Designing an antibody Fv against prefoldin subunit 4

The target is prefoldin subunit 4: MSEVVVTKDDQASINLFGRLNNRYHEASNELASLKKKLEDLEEASNEIMISDEDNTKYLLGEVFVRVENDEADELIDNETERSKAEIEKLHEEMNQAKSKMEELKVVLYAKFGNNINLEED

The starting Fv, numbered sequentially along each chain: VH: QVQLVQSGAEVRKPGASTKVSCKASGYTFTDYPIHWVRQAPGQGLEWMGIISPSTGRATYAQKLQGRVTMTRDTSTSTVYMELSSLRSEDTAVYYCARLVHIPIPLLGRGDYWGQGTLVTVSS VL: QSVLTQPSSVSGTPGQRVTISCSGSSSNKSPKFVNWYQQLPGTAPKLLIYGNNNRPSGVPDRFSGSKSGTSASLAISGLQSEDEADYYCAARGRSEKLLVFGGGTKLTVL

The structures and binding effects that follow all come from computation, and none has been measured.

Mutant 1. Relative to the starting design, phenylalanine in place of heavy Ile50 and tyrosine in place of heavy Leu107 are predicted to disfavor complex formation. Heavy Ile50 originally rests against target Met49 and Ile50, and heavy Leu107 against target Lys35. The mutant cannot be placed reliably on the target. The rings may be too bulky, but neither swap is tested alone, and both are dropped.

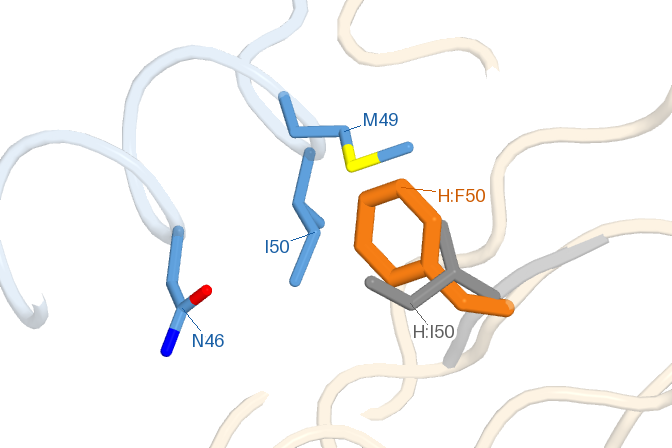
Phenylalanine (orange) in place of heavy Ile50 (gray), overlaid on the earlier pose, with target Asn46, Met49 and Ile50 in blue. In every panel, a dashed line is a polar contact in that particular model; the description keeps to bonds found in a majority of the models.

Mutant 2. Asparagine in place of heavy Pro103, together with histidine in place of heavy Leu107, seems to hurt predicted binding. The original residues touch target Thr80 and Lys35, respectively, while the mutant's contacts are uncertain. Losing proline could loosen CDR-H3, though the loss of heavy Leu107, shared with the previous mutant, is also a suspect. The starting design remains the running best.

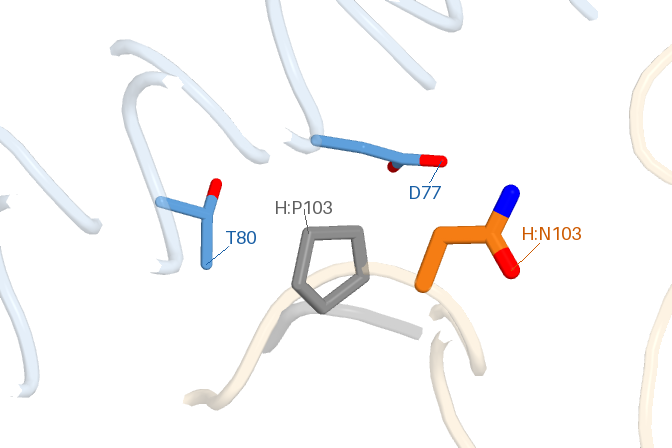
Asparagine in place of heavy Pro103, with target Asp77 and Thr80.

Mutant 3. Valine in place of light Ser95 likely leaves modelled complex formation unaffected. Neither side chain makes a lasting contact with the target from this spot in CDR-L3, which may be why trading a hydroxyl for a nonpolar branch matters little. The serine stays.

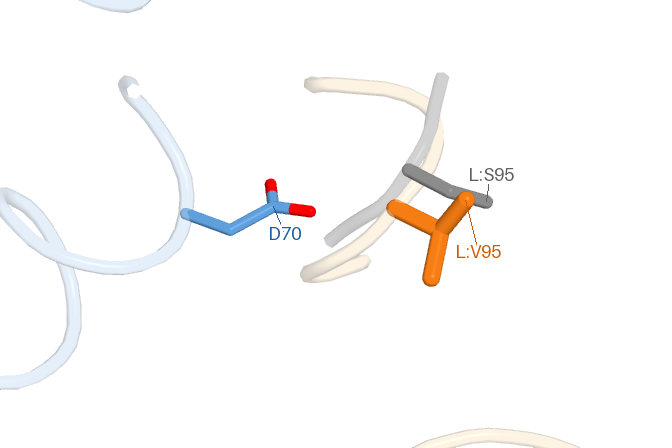
Valine in place of light Ser95, with target Asp70.

Mutant 4. Bearing tryptophan in place of heavy Ser52 and glutamate in place of light Asn53, the binder is predicted to bind far less strongly. Heavy Ser52 sits against target Ile50, and light Asn53 grazes target Lys84. No dependable binding arrangement emerges afterward. A large indole may not fit where a serine did, but the glutamate could share the blame. Neither is kept.

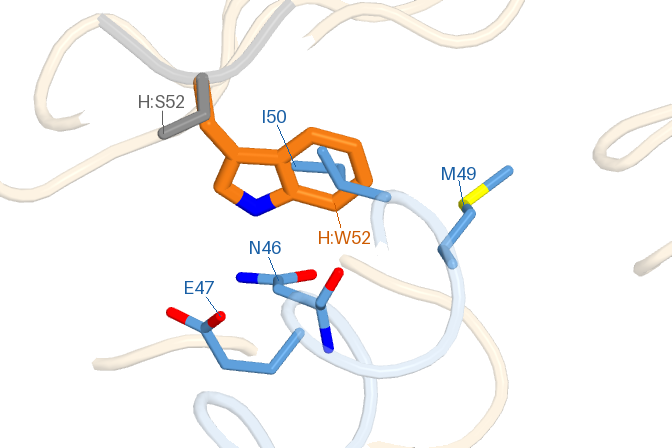
Tryptophan in place of heavy Ser52, overlaid on the earlier pose, with target Asn46, Glu47, Met49 and Ile50.

Mutant 5. The swaps are lysine in place of heavy Ile104 and serine in place of light Arg92, and the computed verdict is strongly destabilizing for binding. Heavy Ile104 lies against target Glu42. Light Arg92 hydrogen-bonds to target Ser45, leans on target Met49 and forms a salt bridge with target Asp73. The mutant's pose is unresolved, but a short, neutral serine could hardly do all that work. The lysine's share is unknown, and both swaps are discarded.

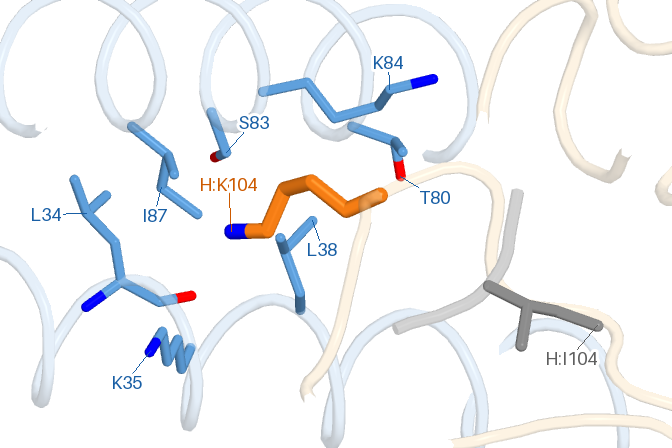
Lysine in place of heavy Ile104, overlaid on the earlier pose, with target residues including Lys35, Leu38, Thr80 and Lys84.

Mutant 6. As for glycine in place of heavy Ala58 and threonine in place of light Leu98, the binder ends up with better predicted binding. Before and after, heavy position 58 only brushes target Ile50, and light position 98 only brushes target Met49, so the contacts do not explain the gain. This mutant becomes the running best, carrying both swaps forward.

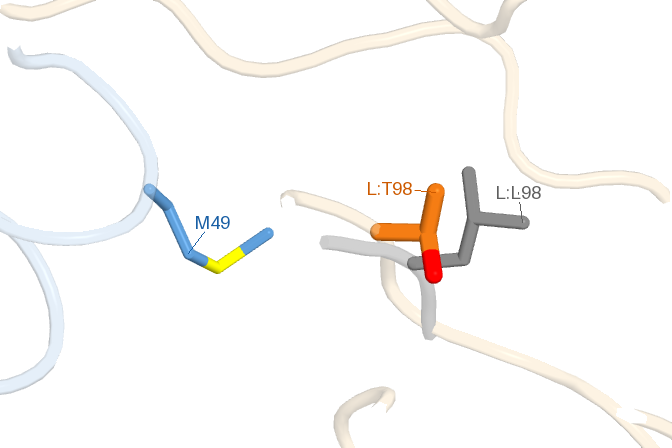
Threonine in place of light Leu98, with target Met49.

Mutant 7. Relative to the running best, lysine in place of heavy Arg109 seems to leave predicted complex formation unaffected. The arginine skims target Glu39 and Glu42, and the lysine skims only Glu39, while heavy His101 gains a hydrogen bond to target Ser45. Either positive side chain apparently serves at the edge of this acidic patch. The arginine stays.

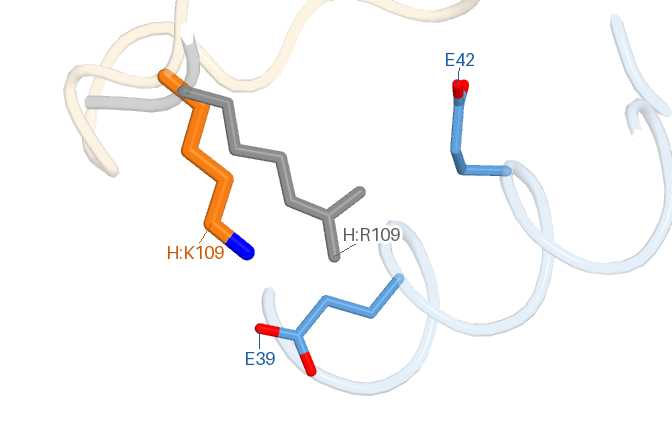
Lysine in place of heavy Arg109, with target Glu39 and Glu42.

Mutant 8. Leucine in place of heavy Ile104 seems to do little for computed binding. In the running best, the isoleucine rests on target Leu38. Leucine keeps that contact and also reaches target Glu39. The two isomers probably cover this stretch of helix about equally well, and the swap is not adopted.

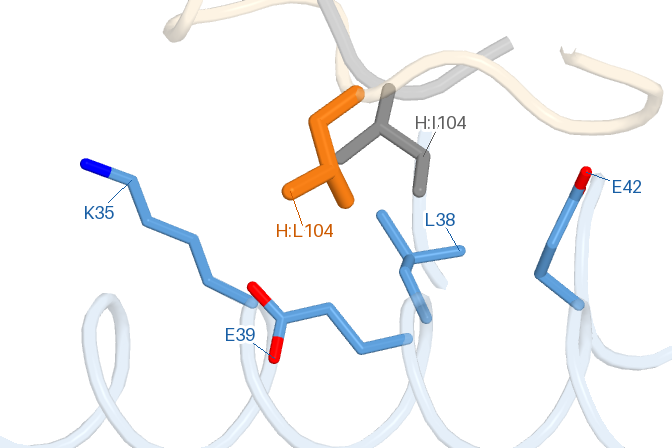
Leucine in place of heavy Ile104, with target Lys35, Leu38, Glu39 and Glu42.

Mutant 9. Aspartate in place of heavy Leu106 likely favors modelled complex formation. The leucine presses against target Lys35 and His91, whereas the aspartate makes only glancing contact with them. Meanwhile, heavy Ile102 comes to rest on target Leu38. A negative charge may suit the neighborhood of the target lysine, although no salt bridge appears, or the loop may simply settle better. This mutant is the new running best.

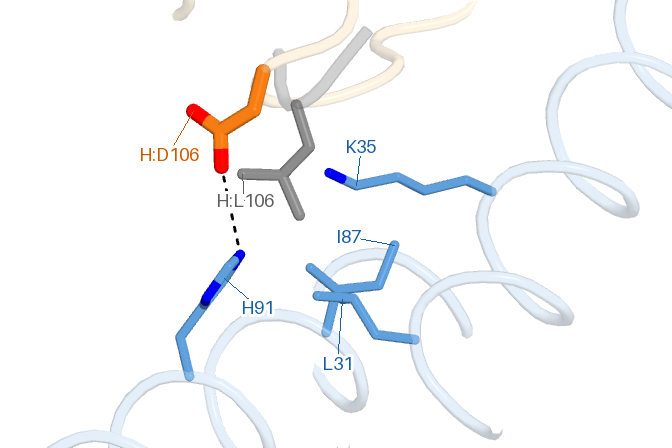
Aspartate in place of heavy Leu106, with target Leu31, Lys35, Ile87 and His91.

Mutant 10. Bearing histidine in place of heavy Ile102, the binder is expected to bind with roughly unchanged strength. Both residues touch target Glu42 and Thr80 and make a backbone hydrogen bond to that glutamate. Histidine trades target Leu38 for Leu41 and adds hydrogen bonds to target Glu42 and Asp77. Gains elsewhere include a salt bridge from light Lys32 to target Glu81. The cost of stripping water from polar groups may offset these additions. The isoleucine stays.

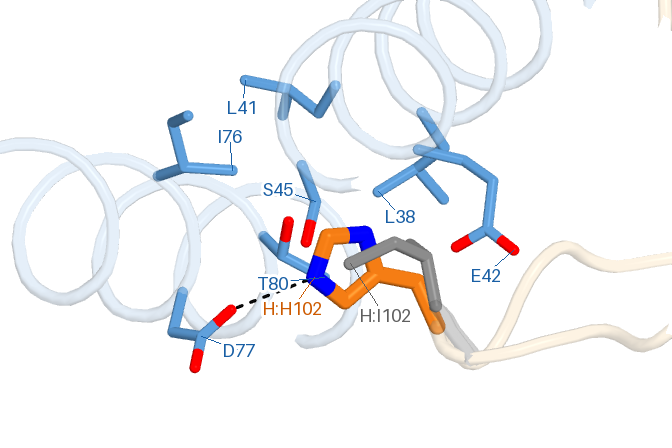
Histidine in place of heavy Ile102, with target residues including Leu38, Leu41, Glu42, Asp77 and Thr80.

Mutant 11. The swaps are phenylalanine in place of heavy His101 and aspartate in place of light Asn53, and the computed verdict is stabilizing for binding. Heavy position 101 keeps its backbone hydrogen bond to target Glu42. At light position 53, a hydrogen bond to target Lys84 becomes a salt bridge, albeit near the like-charged target Glu88. Heavy Val100 now meets target Glu42, while heavy Pro105 and the backbone of heavy Asp106 engage target Lys35. Either the charge pairing or a snugger CDR-H3 could be responsible, and both swaps join the running best.

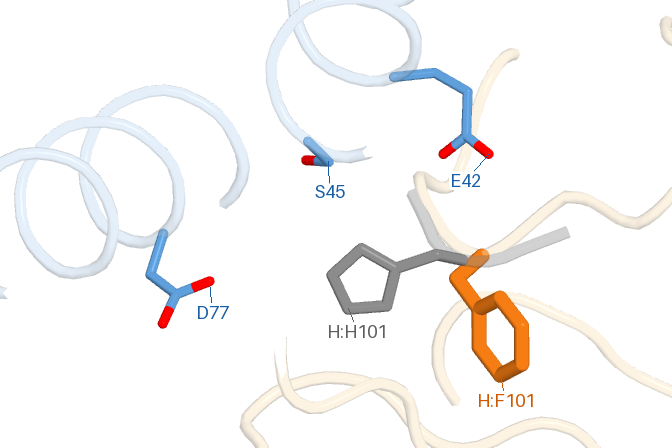
Phenylalanine in place of heavy His101, with target Glu42, Ser45 and Asp77.

Mutant 12. As for aspartate in place of heavy Ile50, the binder ends up with far worse predicted binding. The isoleucine nestles against target Met49 and Ile50, and with aspartate the complex has no trustworthy arrangement. This swap comes alone, so the loss belongs to it, probably because it removes hydrophobic contact and puts a charge against a greasy patch. It is rejected.

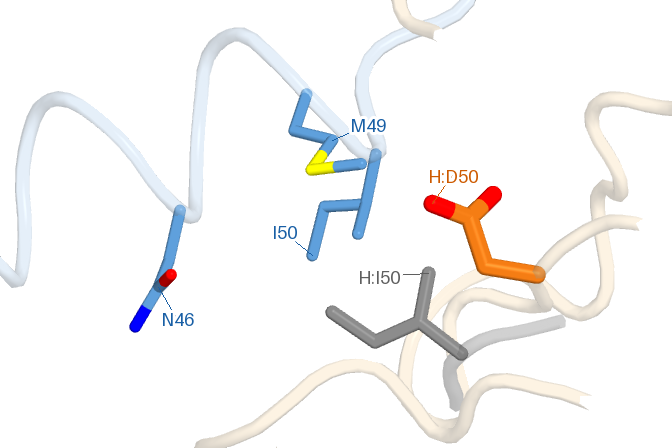
Aspartate in place of heavy Ile50, with target Asn46, Met49 and Ile50.

Mutant 13. Relative to the running best, tyrosine in place of light Lys29 and leucine in place of light Lys97 are predicted to disfavor complex formation. Light Lys29 forms a salt bridge with target Asp70, whereas tyrosine finds no stable partner. Light Lys97 hydrogen-bonds to the backbone of target Ile48 and Ser51 and lies along target Met49, whereas leucine only rests on target Ile48. Light Arg94 also loses target Ser45, and heavy Val100 loses target Glu42. Either missing amino group could matter, and both lysines stay.

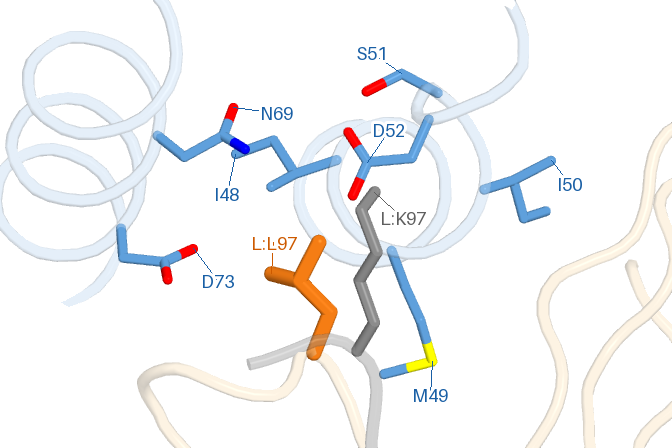
Leucine in place of light Lys97, with target residues including Ile48, Met49 and Ser51.

Mutant 14. Tyrosine in place of light Phe33, along with lysine in place of light Thr98, seems to make little difference to predicted binding. Tyrosine preserves the ring's contact with target Thr80 and Glu81 and adds a hydrogen bond to the latter. The lysine, like the threonine, hardly reaches target Met49. Light Asp53 is no longer close to target Glu88, but light Ser95 loses a hydrogen bond to target Asp70, so small gains and losses may cancel. Neither swap is kept.

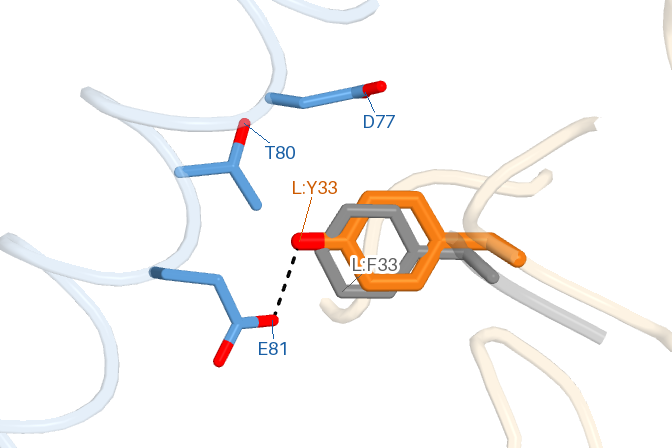
Tyrosine in place of light Phe33, with target Asp77, Thr80 and Glu81.

Mutant 15. Phenylalanine in place of heavy Leu99 and tyrosine in place of light Phe33 likely leave modelled complex formation unaffected. Heavy position 99 remains on the fringe of target Glu42, and the tyrosine again hydrogen-bonds to target Glu81. Seeing the same result with a different companion swap suggests that this bond is worth little. The running best is unchanged.

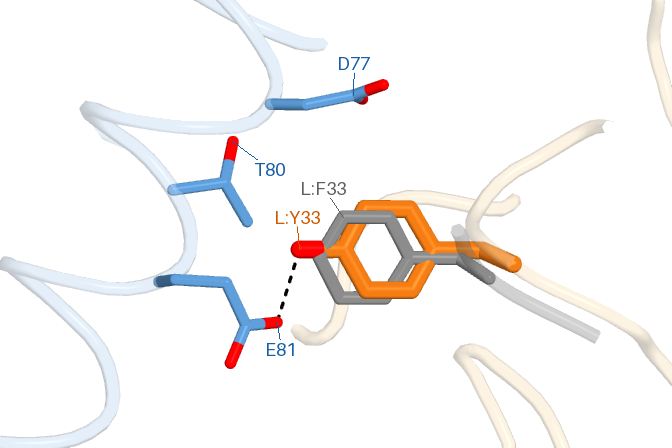
Target Asp77, Thr80 and Glu81, shown with tyrosine in place of light Phe33.

Mutant 16. Bearing tryptophan in place of both light Lys97 and light Leu99, the binder is predicted to bind much less strongly. Light Trp97 spreads over target Ile48, Asn69, Asp70 and Asp73, and light Trp99 makes fuller contact with target Met49. However, the lysine's hydrogen bonds to the target backbone vanish. So do the salt bridges from light Lys29 to target Asp70 and from light Arg92 to target Glu42, and the backbone bond from heavy Asp106 to target Lys35. Extra bulk apparently cannot replace these polar links, and both swaps are dropped.

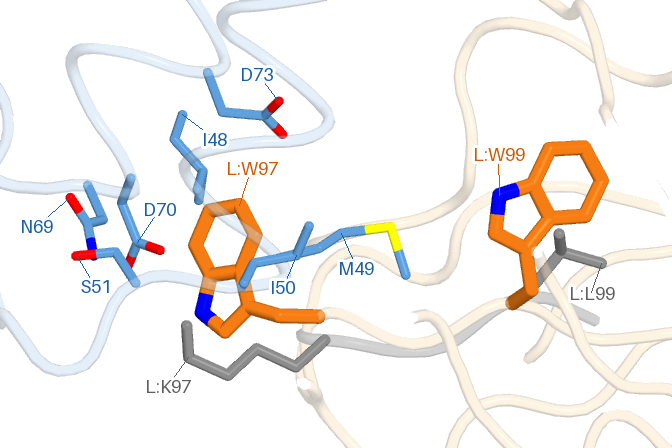
Tryptophans in place of light Lys97 and Leu99, with target residues including Ile48, Met49, Asn69, Asp70 and Asp73.

Mutant 17. The swaps are serine in place of heavy Asp31 and glycine in place of light Phe33, and the computed verdict is neutral for binding. Heavy position 31 has no consistent target partner either way. Glycine gives up the ring's contact with target Thr80 and Glu81, suggesting that it contributes little, unless the serine somehow compensates. Neither swap is adopted.

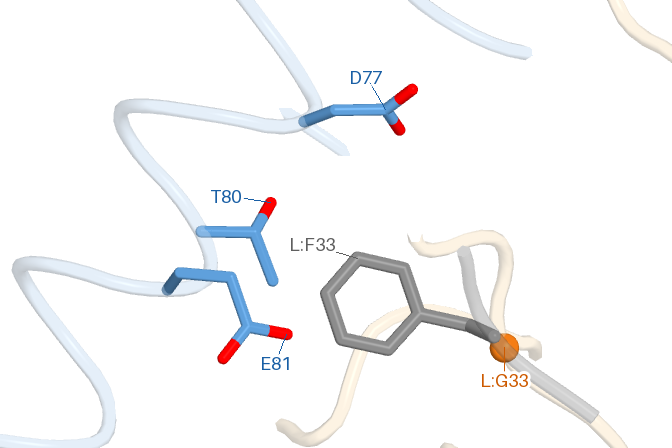
Glycine in place of light Phe33, with target Asp77, Thr80 and Glu81.

The best design overall is mutant 11: VH: QVQLVQSGAEVRKPGASTKVSCKASGYTFTDYPIHWVRQAPGQGLEWMGIISPSTGRGTYAQKLQGRVTMTRDTSTSTVYMELSSLRSEDTAVYYCARLVFIPIPDLGRGDYWGQGTLVTVSS VL: QSVLTQPSSVSGTPGQRVTISCSGSSSNKSPKFVNWYQQLPGTAPKLLIYGNDNRPSGVPDRFSGSKSGTSASLAISGLQSEDEADYYCAARGRSEKTLVFGGGTKLTVL

Its heavy chain carries glycine in place of Ala58, phenylalanine in place of His101 and aspartate in place of Leu106. Its light chain carries aspartate in place of Asn53 and threonine in place of Leu98. It is predicted to bind far better than the starting design, through a confidently modelled interface.

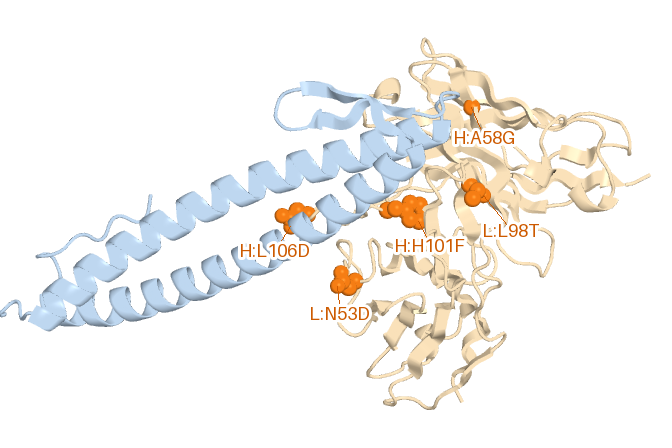
The whole final complex, with the target in pale blue, the binder in pale orange and side chains that differ from the start as orange spheres.

So what does this target want? The predictions favor a close fit around target Met49 and Ile50, supplied by hydrophobic heavy Trp47 and Ile50 and small heavy Ser52. Along the helices bearing target Leu38 and Thr80, they favor a largely nonpolar stretch from heavy Val100 to Pro105, with backbone hydrogen bonds to target Glu42. Histidine is tolerated at heavy 102 and leucine at heavy 104, while aspartate at heavy 106 is the only gain traced to a single swap.

On the light chain, the predictions favor complementary charge. In the final model, light Lys29 pairs with target Asp70, light Arg92 with target Glu42, light Arg94 with target Asp73 and Asp77, and light Asp53 with target Lys84. Light Lys97 donates hydrogen bonds to the target backbone, while light position 33 appears permissive.

The clearest thing to avoid is a negative charge at heavy 50. Paired swaps also argue, less firmly, against aromatic rings at heavy 50, 52 and 107, against losing heavy Pro103, and against trading away light Lys29, Arg92 or Lys97, even for side chains that cover more of the target.